Tuning a nanobody against a Drancourtella carrier domain

The starting design is a nanobody (VHH) that sits with CDR2 and CDR3 against the helices and N-terminal stretch of a carrier domain-containing protein from Drancourtella sp. An12. The target sequence may be just one domain of that protein.

Target: MVFMTVQEAKEDIIQSIIKITETEAEVTENTEVVHGLGLASMEVFMLLGELEDIYGIDLSPKMVEHVKTVGELCNIIIDRLRG

Starting nanobody: QVQLQESGGGLVQAGGSLTLSCAVSGLTSSIKSNGWFRQAPGKEREFVAAIIELTGSTYYTDSVKGRFTISRDNAKNTVFLQMNSLKPEDTAVYYCAASRRALAFYSDDPSAYDYWGQGTQVTVSS

Predicted starting complex, target first:
Amino acid sequence: MVFMTVQEAKEDIIQSIIKITETEAEVTENTEVVHGLGLASMEVFMLLGELEDIYGIDLSPKMVEHVKTVGELCNIIIDRLRG
Amino acid sequence: QVQLQESGGGLVQAGGSLTLSCAVSGLTSSIKSNGWFRQAPGKEREFVAAIIELTGSTYYTDSVKGRFTISRDNAKNTVFLQMNSLKPEDTAVYYCAASRRALAFYSDDPSAYDYWGQGTQVTVSS
């Protein structure tokens, strides 16, 4: 079995976020999605749309409305991937 | 649609090396993950390796770690499997596969892959 762990999956999703946003900031689970990634509001919506496309999941506004950090976003993505 | 064609299989002595290629054509921008599977006579198809297009992350079944390397050349739309230190147990038909999704947890699940090649035979003699 070559199933990645939850922690390995979080690290891969973080790398995806870094590649999509092209940020030079350090990104961890505690990084705030808006301010920590240096994104304008429209860029946050574009990030979510790209993550939906790449992973083949739905990230409805209701699912992400309480998300503050990269770690919280990763957890939602992982839950959708496993669901 | 997407088409996959493997090449590079053949007969090799144990301890030798082969490089498999998988040419990807059609709607290639839709592909987010690539994988290699293999099937030996009388056995089920098994996962060998996968690569995530965006991140370059790679995953391997335990029996090939350190000996096989998956890679992708985006300019050529070609996926490779470098196989070193080959053993008779590596004898199989090797299939390349592609998915429209980045396969974080399910890289080893054949049902997660949308497109498959026809396969190329690799035979490793003692």
């Amino acid at each position: 079995m070559v199933f990645m762990t939850v922690q390995e999956a979080k690290e891969d999703i973080i790398q995806s976020i870094i590649k999509i946003t092209e940020t030079e900031a350090e990104v961890t689970e505690n990084t705030e999605v808006v301010h920590g990634l240096g994104l304008a509001s429209m860029e946050v919506f574009m990030l979510l749309g790209e993550l939906e496309d790449i992973y083949g999941i739905d990230l409805s506004p209701k699912m992400v409305e309480h998300v503050k950090t990269v770690g919280e976003l990763c957890n939602i993505i992982i839950d959708r991937l496993r669901g | 649609q997407v088409q996959l064609q493997e090449s590079g299989g053949g007969l090799v002595q144990a301890g030798g090396s082969l490089t498999l290629s998988c040419a990807v054509s059609g709607l290639t921008s839709s592909i987010k993950s690539n994988g290699w599977f293999r099937q030996a006579p009388g056995k089920e198809r098994e996962f060998v390796a996968a690569i995530i297009e965006l991140t370059g992350s790679t995953y391997y079944t335990d029996s090939v770690k350190g000996r096989f390397t998956i890679s992708r050349d985006n300019a050529k739309n070609t996926v490779f499997l470098q196989m070193n230190s080959l053993k008779p147990e590596d004898t199989a038909v090797y299939y390349c596969a592609a998915s429209r999704r980045a396969l974080a947890f399910y890289s080893d699940d054949p049902s997660a892959y949308d497109y498959w090649g026809q396969g190329t035979q690799v035979t490793v003699s003692s």

Every structure and effect on binding here comes from computation, not experiment. Numbering runs sequentially along each chain rather than following an antibody scheme.

In the binder's CDR2, L54 lies against target S16, K19 and I20, T55 and S57 hydrogen bond to target D12, and Y59 rests on target M4. In CDR3, R101 and A102 cover target I54 to G56, while F105 reaches a largely hydrophobic patch running from target M4 to L81. Binder F47 and D108 meet target V2. Each design below is made from the best so far, the incumbent, and compared with it.

In this binder, Y59→D in CDR2 is predicted to impair binding severely. The tyrosine lies against target M4, and the aspartate variant cannot be placed reliably on the target. Aspartate offers little surface to a methionine and would bring negative charge near target D12, either of which could be responsible.

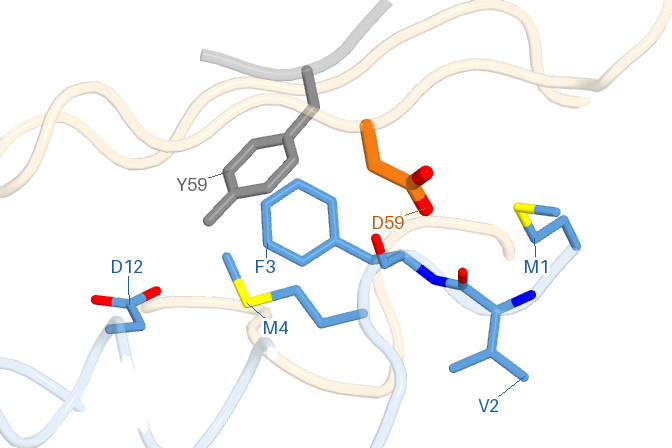
Y59→D beside target V2, M4 and D12, with the old side chain gray, the new one orange and target residues blue. The close-ups each come from a single predicted structure, whose polar contacts are dashed; the text follows the consensus of the predictions, so the two can differ.

The modelled grip of the A102→V variant loosens sharply. This CDR3 alanine touches target I54 and Y55, and its backbone hydrogen bonds to the backbone of I54. With valine, no dependable pose emerges. That bond needs the main chains close together, so there is probably no room for a branched side chain.

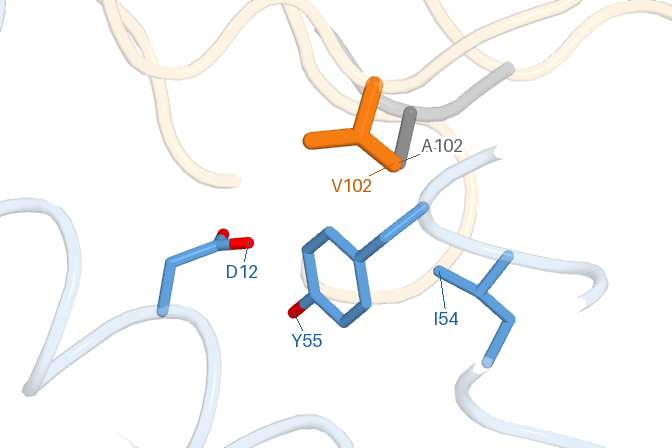
A102→V with target D12, I54 and Y55.

Modelling suggests that with L54→Y in CDR2, the binder loses much of its affinity. Leucine fits against S16, K19 and I20 on a target helix, whereas the tyrosine design has no trustworthy placement. A longer, rigid ring with a polar tip may be the wrong shape for that surface.

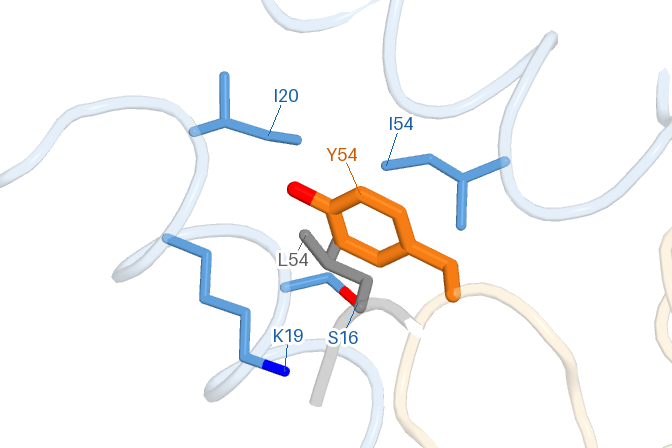
L54→Y with target S16, K19, I20 and I54.

Swapping Y59→N is predicted to do heavy damage to binding. The ring that covers target M4 is removed, and the binder's position becomes uncertain. Since neutral asparagine fares poorly too, charge alone is unlikely to explain the aspartate result. Losing the large aromatic side chain fits both.

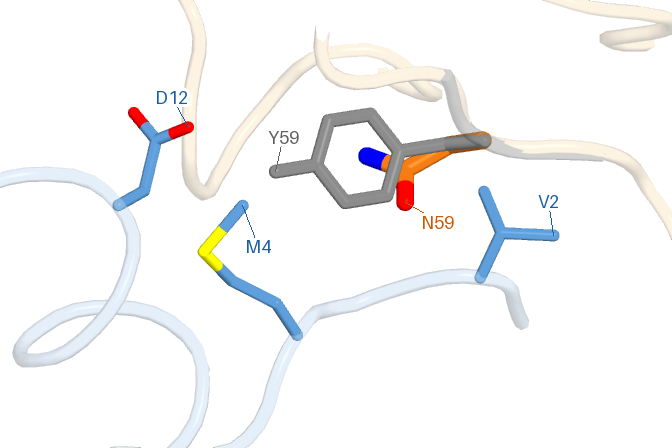
Y59→N laid onto the earlier design's pose, with target V2, M4 and D12.

With F105→I in CDR3, the computed hold on the target is far weaker. In the starting design, this phenylalanine contacts target F3, M4, V6, A9, I78, L81 and R82. The variant finds no convincing pose. Isoleucine is also hydrophobic, but presumably lacks the reach and flat face to span that patch.

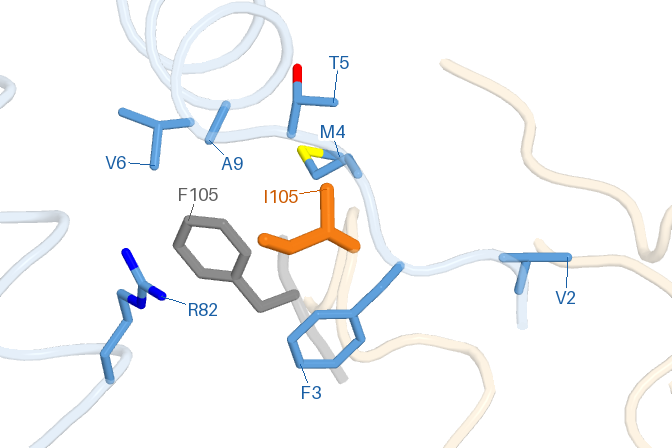
F105→I laid onto the earlier design's pose, with target F3, M4, V6, A9 and R82.

Upon D108→L, also in CDR3, modelled affinity falls steeply. The aspartate touches target V2, so leucine might seem a natural partner, yet the resulting complex is too uncertain to read. The contacts don't explain this loss, though the aspartate could be helping to shape its own loop.

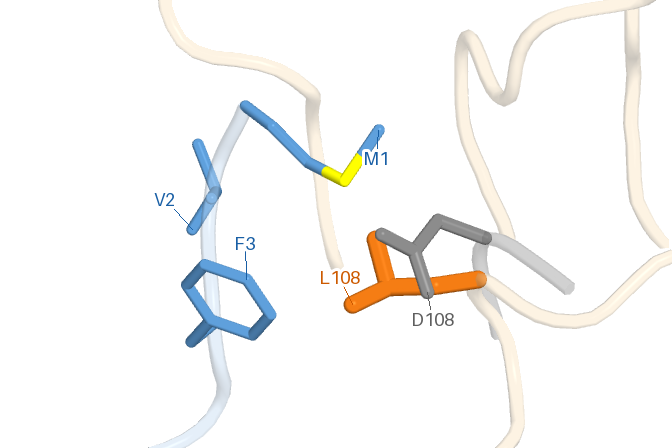
D108→L with target M1, V2 and F3.

Introducing R101→Q in CDR3 is predicted to improve binding. Arginine touches target Y55 and G56, while the shorter, neutral glutamine keeps only Y55. Elsewhere, binder Y59 gains a hydrogen bond to target D12, binder L103 picks up target M4, and framework F47 trades target V2 for F3. Binder F105 lets go of target V6 and A9. The benefit therefore seems to come from the interface resettling, since glutamine itself adds no contact. This design becomes the incumbent, and Q101 is carried forward.

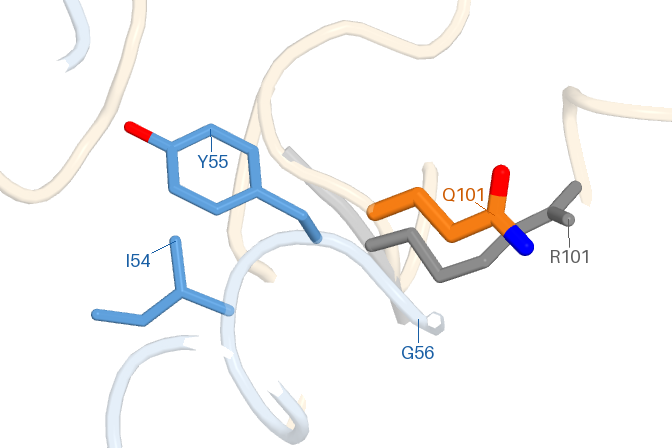
R101→Q with target I54, Y55 and G56.

The predicted grip of the T55→N variant slackens drastically. In the incumbent, this CDR2 threonine hydrogen bonds to target D12 and leans on Q15 and S16. The asparagine design cannot be positioned with confidence. Its amide can donate a hydrogen bond too, but reaches farther than the threonine hydroxyl and may miss the required geometry.

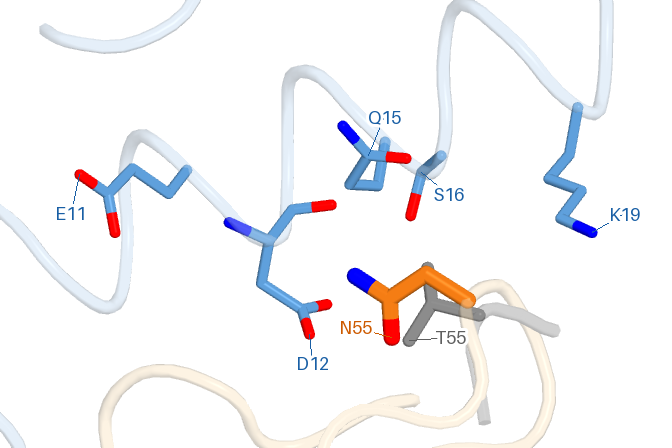
T55→N laid onto the earlier design's pose, with target D12, Q15 and S16.

The model suggests that I52→L in CDR2 costs the binder affinity. Isoleucine only grazes target D12, and leucine grazes D12 and S16. The larger changes are around it: binder T55 and Y59 both lose their hydrogen bonds to D12, and T55 comes away from target Q15. Binder Y106 now touches and hydrogen bonds to D12, and Y59 meets target F3, but these gains apparently do not compensate. I52 probably helps position its CDR2 neighbours.

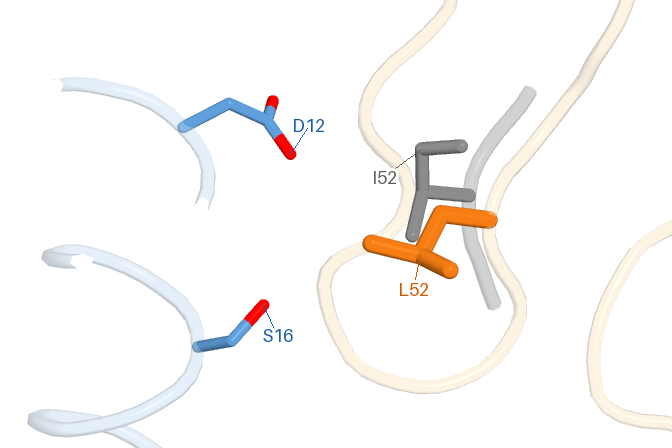
I52→L with target D12 and S16.

Placed in CDR1, K32→I is expected to weaken binding greatly. The lysine forms a salt bridge with target D53 and lies along target I54. No reliable complex is found with isoleucine. It could in principle supply hydrophobic contact, but cannot pair with an acid, so the lost salt bridge is a likely cause.

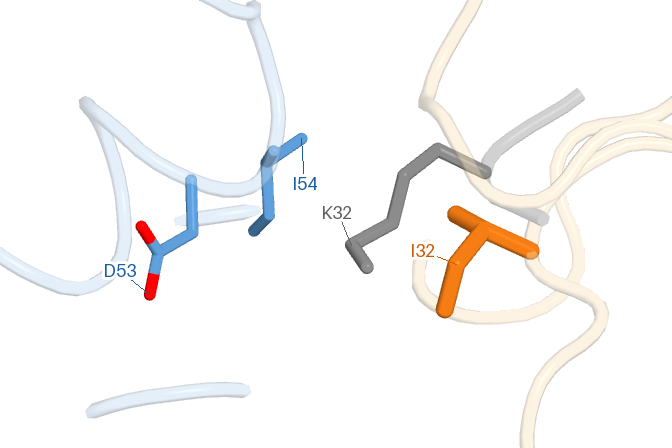
K32→I with target D53 and I54.

The T55→Y variant has a much looser hold in the model. Threonine's hydrogen bond to target D12 and its fit against Q15 and S16 give way to an unsettled pose. Tyrosine keeps a hydroxyl, but carries it at the end of a bulky ring, probably too far out to do the same job.

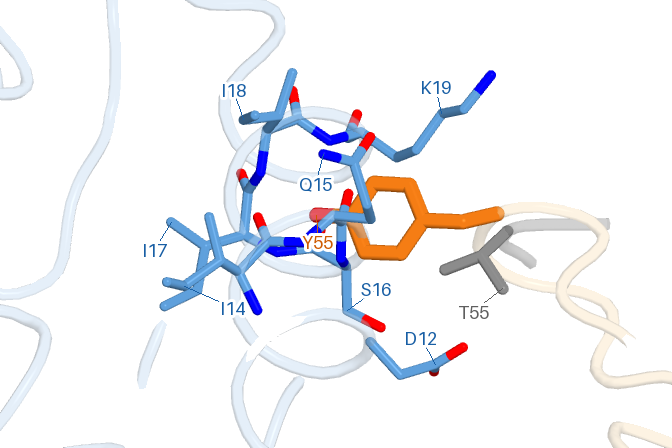
T55→Y laid onto the earlier design's pose, with target D12, Q15, S16 and K19.

With L54→W, the binder is computed to lose a great deal of affinity. Leucine's seat on target S16, K19 and I20 has no credible counterpart in the tryptophan design. Together with the tyrosine result, this suggests that the site accommodates a moderate aliphatic side chain better than a large ring.

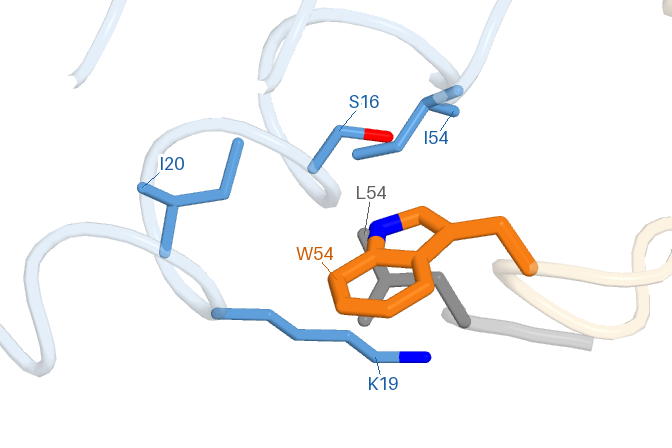
L54→W with target S16, K19, I20 and I54.

Putting Y106→R into CDR3 strongly impairs predicted binding. In the incumbent, this tyrosine contacts target V2, M4, A9, I78, L81 and R82, and hydrogen bonds to R82. The arginine design has no well-defined pose. It would put a positive charge into a mostly nonpolar patch beside another arginine, a plausible reason for the drop.

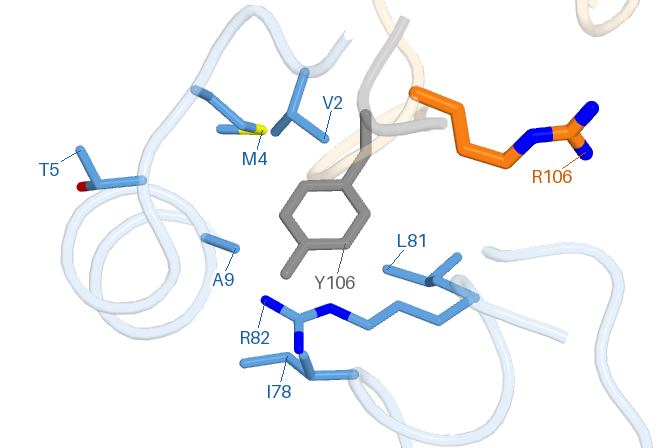
Y106→R laid onto the earlier design's pose, with target M4, A9, I78, L81 and R82.

For S107→T, next along CDR3, the modelled grip loosens dramatically. Serine makes only glancing contact with target M1 and L81, yet adding a methyl group leaves the binder without a dependable placement. Such light contacts don't account for so large an effect.

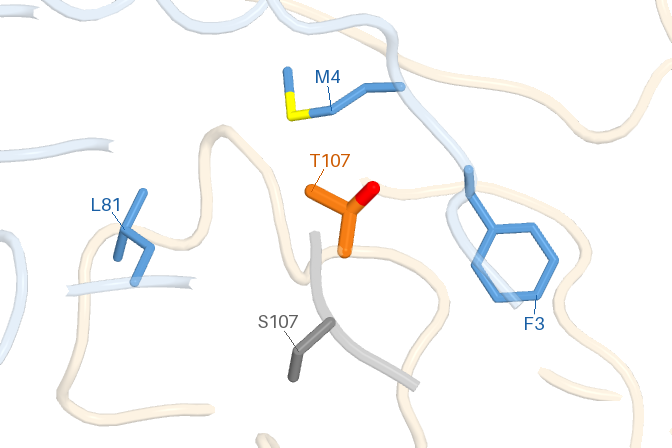
S107→T laid onto the earlier design's pose, with target F3, M4 and L81.

Modelling points to a large loss of affinity upon T55→A. Alanine has no hydroxyl to offer target D12 and less surface for Q15 and S16, and the pose is again uncertain. Excess bulk cannot be the problem this time. Taken together, asparagine, tyrosine and alanine suggest that the position needs a compact side chain with a precisely placed hydroxyl.

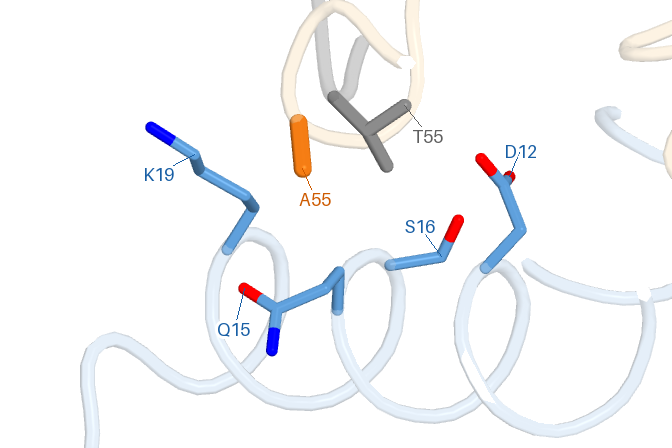
T55→A laid onto the earlier design's pose, with target D12, Q15, S16 and K19.

The swap L54→E is predicted to harm binding badly. Glutamate might look able to pair with target K19, but no trustworthy pose supports that. Leucine probably uses the hydrocarbon part of that lysine, along with target I20, as a nonpolar surface. A charged group seems to suit it no better than the aromatic rings do.

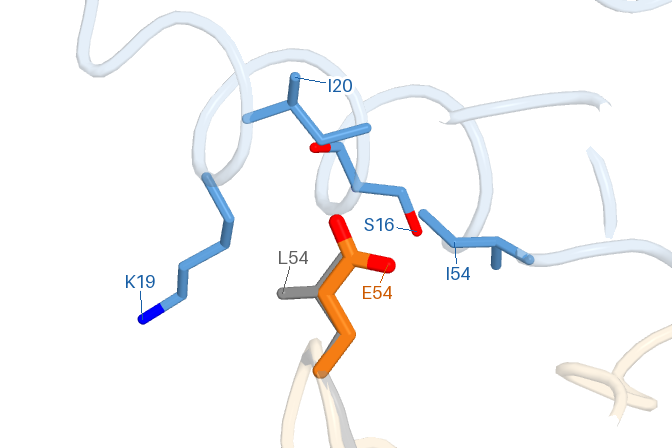
L54→E laid onto the earlier design's pose, with target S16, K19, I20 and I54.

The computed grip of the L103→F variant tightens greatly. This CDR3 leucine already sits among target M4, A9, D12, Y55 and L81. Phenylalanine keeps all of those and also reaches target I13, suggesting that the ring fills the hollow between the helices more completely. Framework T61 gains contact with target F3 and binder Q101 with target G56, while binder Y106 withdraws from target A9 and I78. The design carrying both Q101 and F103 becomes the incumbent.

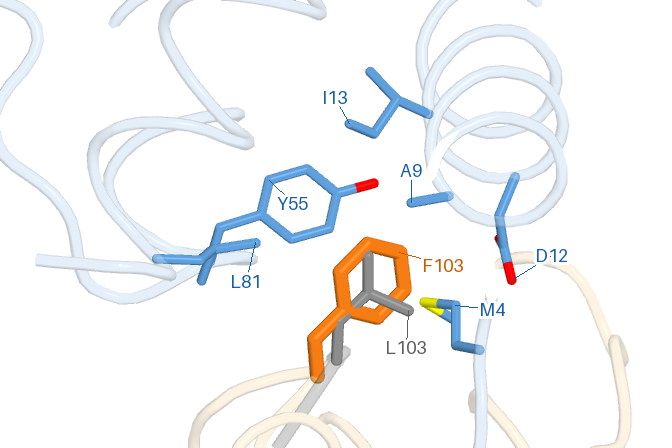
L103→F with target M4, A9, D12, I13, Y55 and L81.

Upon Y106→L, the binder roughly retains its modelled affinity. The tyrosine now touches target M4 and R82 and hydrogen bonds to R82. Leucine instead touches target M1 and M4, and binder F103 loses contact with target A9. With F103 present, the bond to R82 appears dispensable. An uncharged side chain covering M4 may be enough, which would also fit the arginine result in the earlier background. With no clear gain, the incumbent keeps Y106.

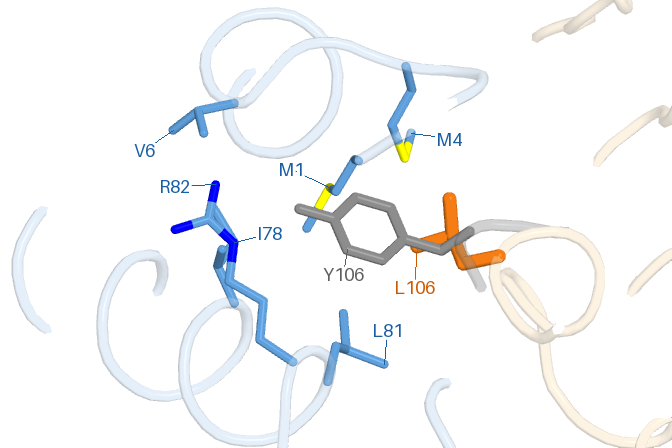
Y106→L with target M1, M4, L81 and R82.

The best design overall carries R101→Q and L103→F. It is predicted to bind far better than the start, although confidence in its modelled interface is only moderate.

Final nanobody: QVQLQESGGGLVQAGGSLTLSCAVSGLTSSIKSNGWFRQAPGKEREFVAAIIELTGSTYYTDSVKGRFTISRDNAKNTVFLQMNSLKPEDTAVYYCAASRQAFAFYSDDPSAYDYWGQGTQVTVSS

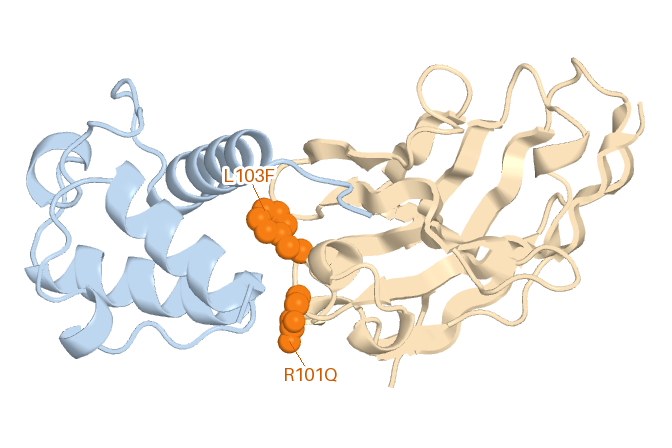
The whole final complex, with the target pale blue, the binder pale orange and the changed side chains Q101 and F103 as orange spheres.

For this target, the predictions favor a binder that fills the hollow around target M4, A9, I13, Y55 and L81, where phenylalanine at binder position 103 does much better than leucine. Beside it, they favor a small alanine at 102, whose backbone bonds to target I54, and glutamine over arginine at 101. Binder position 106 accepts tyrosine or, at least alongside F103, leucine.

On the polar side, the preferred arrangement surrounds target D12 with hydrogen bonds from binder T55, S57 and Y59, though S57 is never varied. Y59 also supplies a ring against target M4. A lysine at binder position 32 pairs with target D53, and a leucine at binder position 54 covers target S16, K19 and I20.

The predictions argue against large rings or an acid at binder position 54, short polar residues at 59, valine at 102, isoleucine at 32 or 105, arginine at 106, and every replacement tried for T55. They also favor leaving binder I52, S107 and D108 as they are: these touch little of the target, yet the swap tried at each lowers predicted binding.